Student: The target is the biotin carboxyl carrier protein of acetyl-CoA carboxylase, from the Bacteroidota/Chlorobiota group.

Target sequence: MEEKAKKPRFKSITVDETTYKTYTTKKFDERKPWEPDNPFKMVTFIPGTILKIFVKEGQEVKKGDTLLILEAMKMENEILAEINAKVKKIHAKVGDKIPKDYLFIEFE

Starting minibinder: SMREELMRLSREALSEYDRLIERGEATPNNVRRMMKYFLSLIYDVIMENRASEEISSRFAKVINALYKDPFGFIPVLREFLDFLNQ

Predicted complex (target, then binder):
């Protein structure tokens, strides 16, 4: 009796979306890095350098407000707020070179 | 080739966007997540193969457009794909 044996899947009655995708196709497995985006946590998807920061911890922002300038691939990118929220933590300083997959701003 | 891989990834991104639209799942979060995944892969191909400055600068415009608007970058990605097809 192998409840623990990797049995499939099924049809959807017992699977959670993530587990089902992981076990059913390699295409879903390969797309795993884009699993649920958390708009309260801003994470880089390419490396870059912080050129300017326009917000402070505790500041209220609205969707579309400029948060910071990130230089990536020799181009300056305005990073905009994706939601209305309050800045909880800024994990970066002007001049920082940050890697891919780095959490640089948290909201609350 | 590098160029063929860049074209393949760009086409897959656009095809996945079309699937999100067809299923009624093209929310800003879904589009943003999906595009970040594909653009990160394209970035890796560009850097690993030391793509020309023209390819790199055109791709930088796609990245810039995504940061501004998850839906407004689609035409910019199509322009990148058209360039690769030349």
């Amino acid at each position: 009796m192998e409840e623990k044996a990797k049995k499939p899947r099924f049809k959807s009655i017992t699977v959670d979306e993530t587990t089902y995708k992981t076990y059913t196709t390699k295409k879903f497995d390969e797309r795993k890095p884009w699993e649920p985006d958390n708009p309260f946590k801003m994470v880089t998807f390419i490396p870059g350098t912080i050129l300017k920061i326009f917000v402070k911890e505790g500041q209220e922002v609205k969707k579309g407000d400029t948060l910071l300038i990130l230089e990536a691939m020799k181009m300056e990118n305005e990073i905009l707020a994706e939601i209305n929220a309050k800045v909880k933590k800024i994990h970066a300083k002007v001049g920082d070179k940050i890697p891919k997959d780095y959490l640089f701003i948290e909201f609350e | 080739s590098m160029r063929e891989e860049l074209m393949r990834l760009s086409r897959e991104a656009l095809s996945e966007y079309d699937r999100l639209i067809e299923r009624g799942e093209a929310t800003p979060n879904n589009v943003r997540r999906m595009m970040k995944y594909f653009l990160s892969l394209i970035y890796d191909v560009i850097m690993e193969n030391r793509a020309s400055e023209e390819i790199s600068s055109r791709f930088a415009k796609v990245i810039n457009a995504l940061y501004k608007d998850p839906f407004g970058f689609i035409p910019v990605l199509r322009e990148f794909l058209d360039f690769l097809n030349q």

Tutor: All structures here, and the effects of every sequence change, are computed rather than measured.

Student: Can the binder's Phe59Trp variant out-bind the starting design?

Tutor: No, it is predicted to fall far short. Phe59, on helix 3, rests against target Met73. With tryptophan there is no reliable placement of the binder, perhaps because the larger ring does not fit. The start remains the parent.

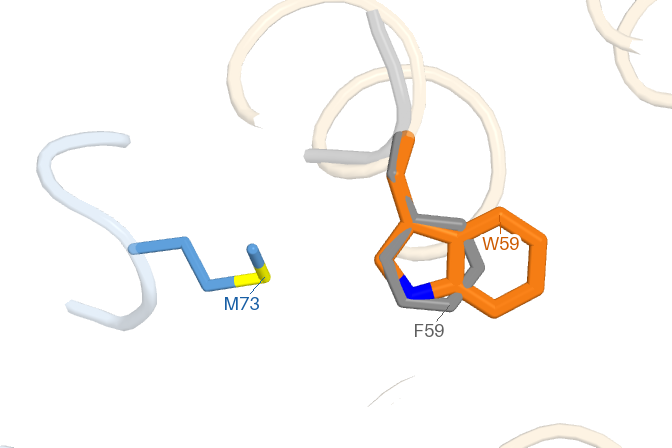
Phe59Trp overlaid on the parent's pose near Met73, with the old side chain gray, the new orange and target residues blue. Throughout, dashed lines are the polar contacts of just the one model drawn; a bond that most other predictions lack is treated as absent in the text.

Student: How does Ile63Val affect the bound state?

Tutor: It is predicted to stabilise it. On helix 3, valine keeps isoleucine's contacts with target Phe45 and Ile46 and adds Met73, which binder Ala60 now also reaches. The smaller side chain may let the helix settle closer. This becomes the parent.

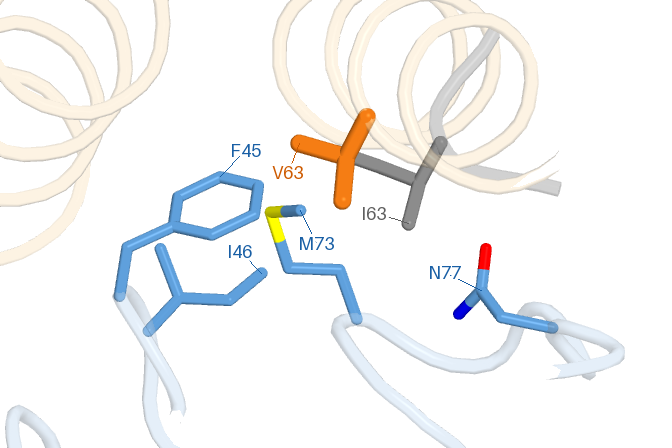
Ile63Val among target Phe45, Ile46, Met73 and Asn77.

Student: Does Arg32Ile + Tyr67Ile tend to improve or spoil binding?

Tutor: It spoils predicted binding badly. On helix 2, position 32 loses its salt bridge to target Glu82. On helix 3, Ile67 still meets target Phe45, Asn77 and Ile79, but the binder shifts and its Met47 leaves target Met73. Either replacement could be responsible.

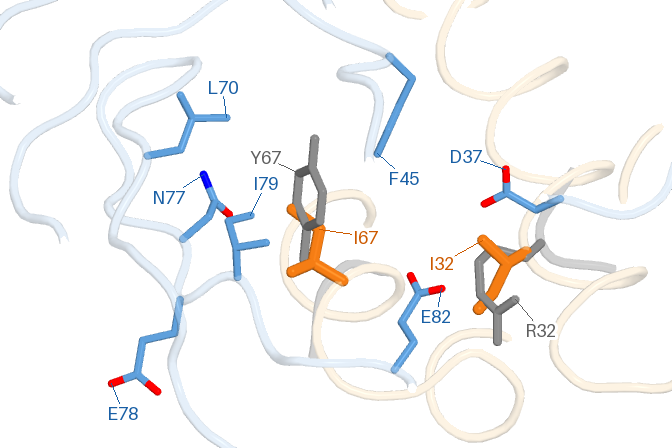
Arg32Ile + Tyr67Ile with target Asp37, Phe45, Asn77, Ile79 and Glu82.

Student: Should I expect Met34Leu to boost binding?

Tutor: No, expect little change. Leucine, on helix 2, lies against target Trp34, which methionine only grazes, but the fuller contact brings no evident benefit. The parent stays.

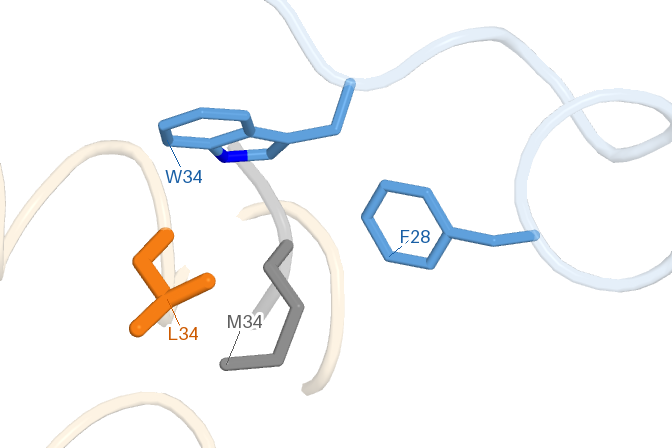
Met34Leu beside target Phe28 and Trp34.

Student: Assume Leu9Trp + Leu41Trp is introduced. Is binding predicted to drop?

Tutor: Yes, it is predicted to drop. Neither leucine holds a target contact. Trp9 brushes target Thr24 and Phe28, and Trp41 meets target Lys27, but binder Ser40 loses its hydrogen bond to target Phe45's backbone, and binder Met47 leaves target Met73. The added bulk may displace helix 2.

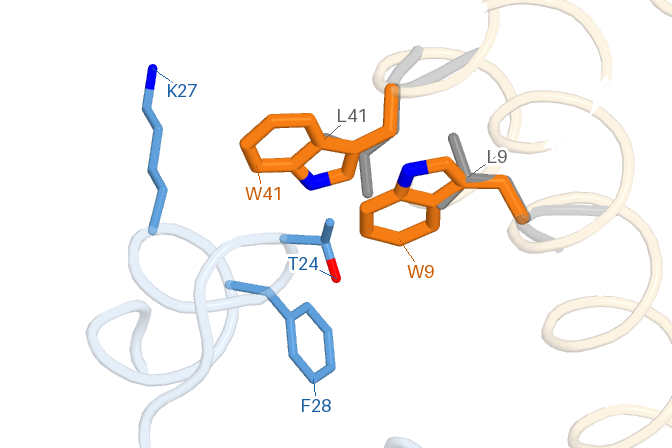
Leu9Trp + Leu41Trp near target Thr24, Lys27 and Phe28, with the parent overlaid on the new pose.

Student: Gain, loss or no change from Met34Glu + Phe73Ser?

Tutor: A predicted gain, and both are carried forward. Glu34 trades a glancing contact with target Trp34 for a salt bridge to target Arg31. Binder position 73, on helix 4, has no lasting target contact before or after. This step cannot separate their contributions.

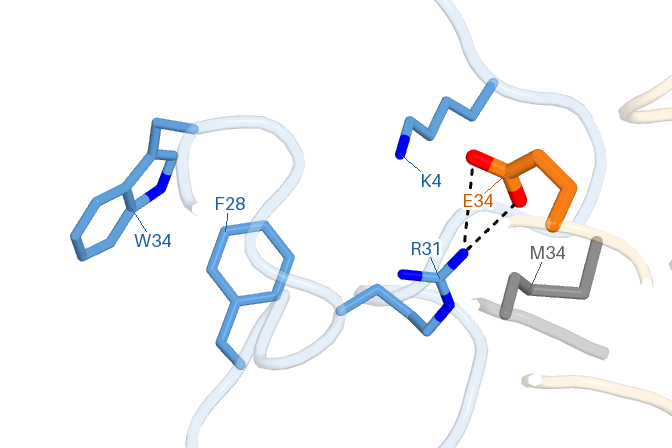
Met34Glu with target Arg31 and Trp34.

Student: Can Arg19Lys + Tyr67His out-bind this parent?

Tutor: No, the prediction is a tie, so neither is kept. Position 19 stays off the target. His67 preserves tyrosine's packing against target Phe45, Asn77 and Ile79 and adds a hydrogen bond to Asn77, suggesting another flat ring can serve here.

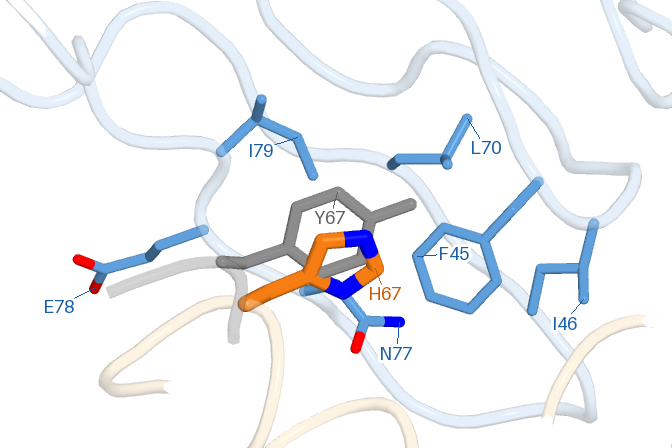
Tyr67His among target Phe45, Asn77 and Ile79.

Student: How would you characterise the impact of Glu34Arg?

Tutor: The modelled complex is about as stable, and Glu34 stays. Arginine gives up the bridge to target Arg31 and lies against target Trp34, as binder Glu16 and Tyr37 now do. Since reversing the charge is tolerated, that bridge seems dispensable.

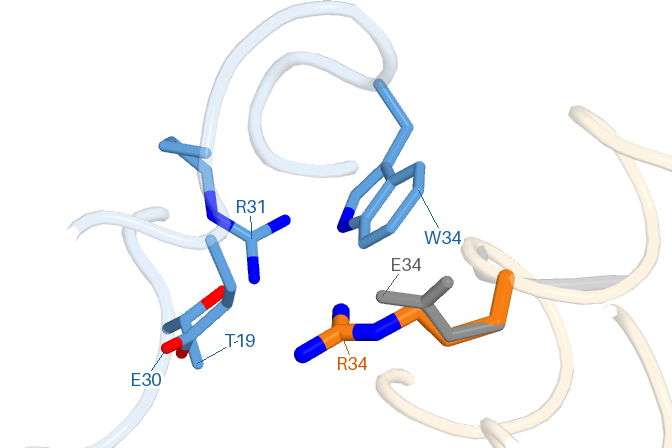
Glu34Arg near target Arg31 and Trp34, with the parent overlaid on the new pose.

Student: Does Glu16Val + Asn29His improve or spoil binding?

Tutor: Neither, by prediction. Position 16, on helix 1, loses faint contacts with target Ala5 and Lys6, while His29 meets target Asp37 more fully than asparagine does. The parent is unchanged.

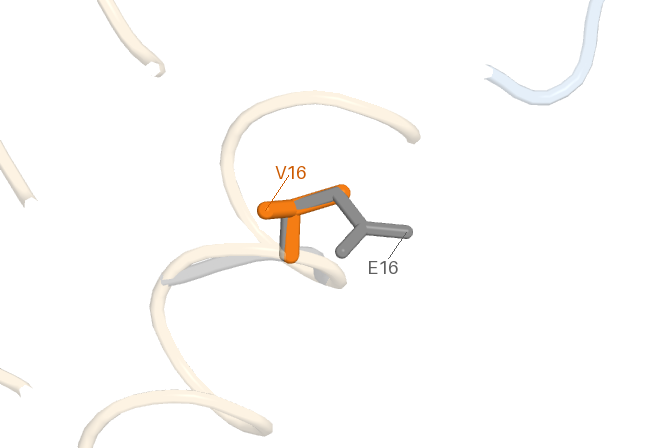
Glu16Val, with the parent overlaid on the new pose and no target residue close enough to draw.

Student: Should I expect a boost from Glu12Val + Asn49Leu?

Tutor: No, expect a decline. Val12 exchanges a faint contact with target Lys6 for packing against target Phe28, and Leu49 newly reaches target Glu17. Binder Lys36 gains a bridge to target Asp37, but binder Ser40's backbone loses its hydrogen bond to target Lys100, which may outweigh the additions.

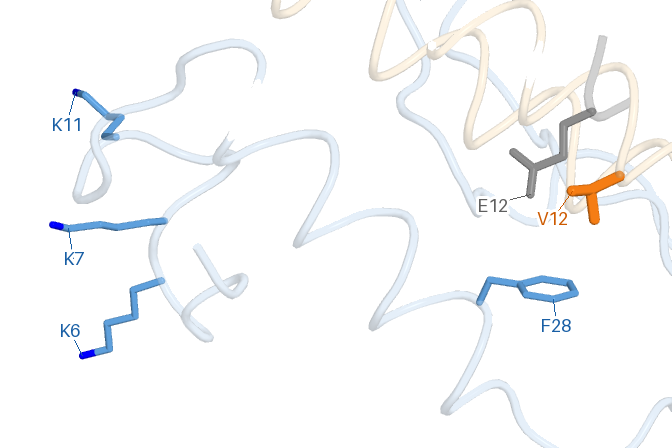
Glu12Val near target Lys6 and Phe28.

Student: Suppose Glu16Val + Met47Glu is introduced. Does binding drop?

Tutor: No, it is predicted to stay level. Val16 again loses its light contacts, and Glu47 gives up methionine's packing against target Met73, so that helix 2 contact appears optional. Neither replacement is kept.

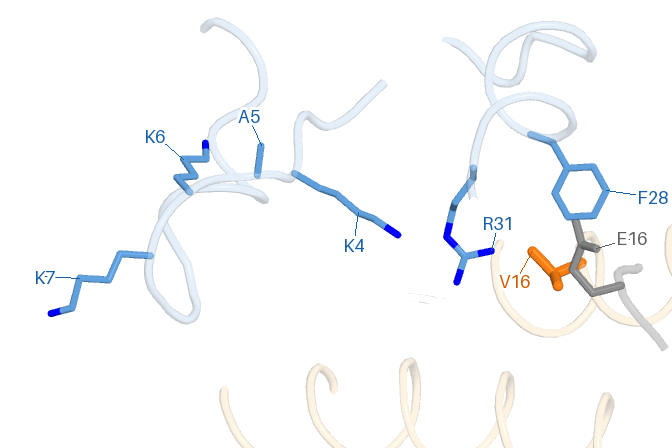
Glu16Val near target Ala5 and Lys6.

Student: Gain, loss or no change from Tyr67Arg?

Tutor: A large predicted loss. Arginine still touches target Asn77 but abandons Phe45 and Ile79, and binder Asn64 loses its hydrogen bonds to target Asn77 and the Glu76 backbone. A flexible, charged side chain seems a poor cover for this hydrophobic patch.

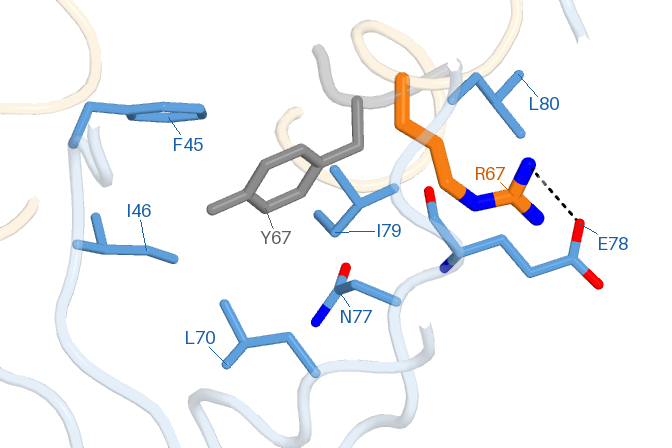
Tyr67Arg with target Phe45, Asn77 and Ile79.

Student: Can Glu12Trp + Tyr37Glu out-bind the parent?

Tutor: No, they are predicted to tie. Position 12 moves from grazing target Lys6 to lying against target Phe28. Glu37 stays against target Arg31 but lacks tyrosine's hydrogen bond to target Lys11. The effects may cancel or both be small, and the parent stays.

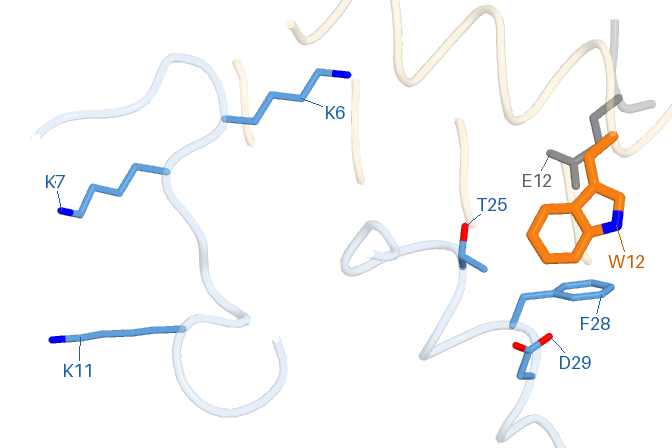
Glu12Trp near target Lys6, Lys11 and Phe28.

Student: What does Lys61Val + Tyr67Leu do to the bound state?

Tutor: It is predicted to destabilise it. Position 61 only skims target Met75 either way. Leu67 keeps tyrosine's partners, but binder Asn64 loses its bond to target Glu76's backbone. Taken together, the steps at position 67 suggest a ring matters, though only arginine appears alone.

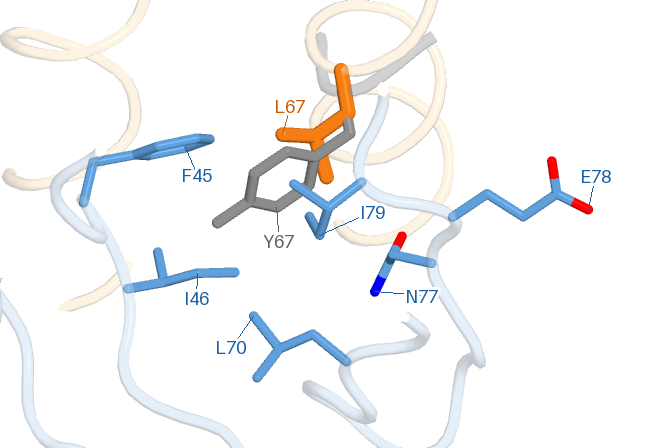
Tyr67Leu among target Phe45, Asn77 and Ile79.

Student: Does Pro28Glu + Arg33Gly tend to improve or spoil binding?

Tutor: It improves predicted binding and becomes the parent. On helix 2, Glu28 forms a salt bridge with target Lys63, where proline has no stable contact. Gly33 gives up arginine's packing against target Asp37, while binder Glu16 and Leu20 settle against target Trp34. The new charge pair, the room glycine leaves, or both may explain it.

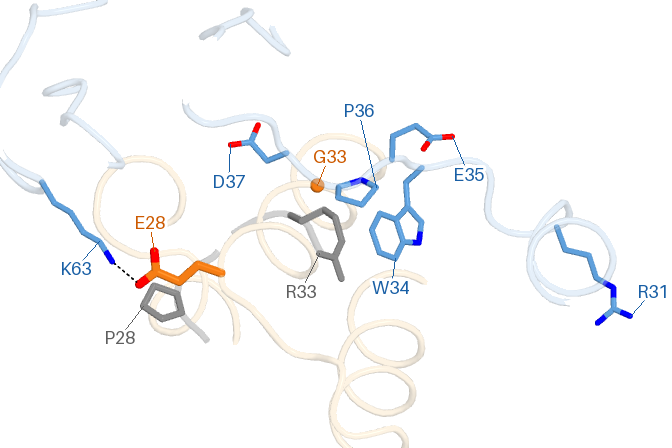
Pro28Glu + Arg33Gly with target Trp34, Asp37 and Lys63.

Student: Should I expect Glu34Arg + Lys36Leu to boost binding?

Tutor: No, expect a steep decline. Position 34 still meets target Trp34, and Leu36 still meets target Phe45, but lysine's bridge to target Asp37 disappears. Binder Leu20 and Asn30 leave Trp34 as binder Phe38 arrives, and Ser40 loses its bond to Phe45's backbone. Glu34Arg alone is neutral in an earlier parent, making Lys36Leu the likelier cause.

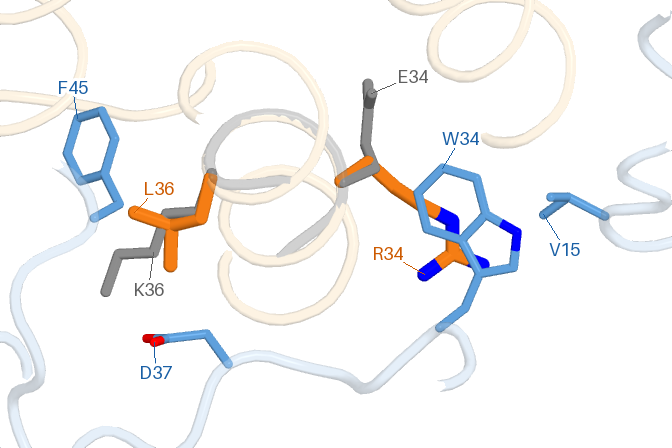
Glu34Arg + Lys36Leu near target Trp34, Asp37 and Phe45, with the parent overlaid on the new pose.

Student: Which design ranks best overall?

Tutor: The one carrying Pro28Glu + Arg33Gly + Met34Glu + Ile63Val + Phe73Ser, predicted to bind far better than the start.

Its sequence: SMREELMRLSREALSEYDRLIERGEATENNVRGEMKYFLSLIYDVIMENRASEEISSRFAKVVNALYKDPFGSIPVLREFLDFLNQ

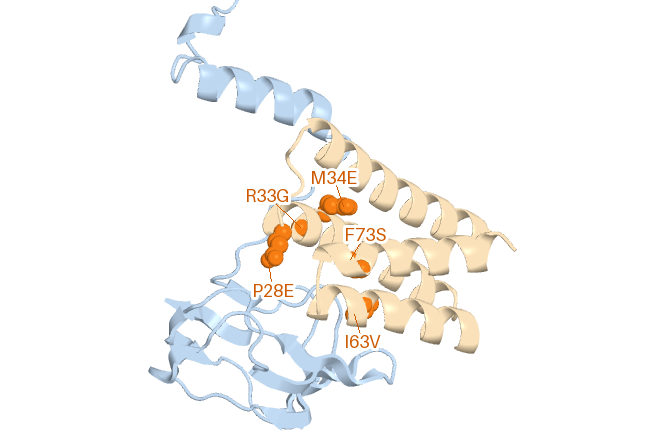
The final complex, target pale blue and binder pale orange, with side chains that differ from the start as orange spheres.

Student: What does this target want from a binder?

Tutor: The predictions favor a close hydrophobic fit over target Phe45, Ile46, Met73 and Ile79: phenylalanine at binder position 59, a small valine at 63 and an aromatic ring at 67, alongside Leu39, Tyr43, Ala60 and Leu66.

Around that patch, they favor polar pairings: binder Ser40 with target Phe45's backbone and Lys100, binder Asn64 with target Glu76 and Asn77, and positive side chains at 32 and 36 facing target Asp37 and Glu82. Glutamate at 28 with glycine at 33 also helps, while position 34 tolerates varied chemistry.

They argue against tryptophan at 59, arginine at 67 and probably aliphatic residues at 32, 36 or 67, and against peripheral packing that costs Ser40 its hydrogen bonds.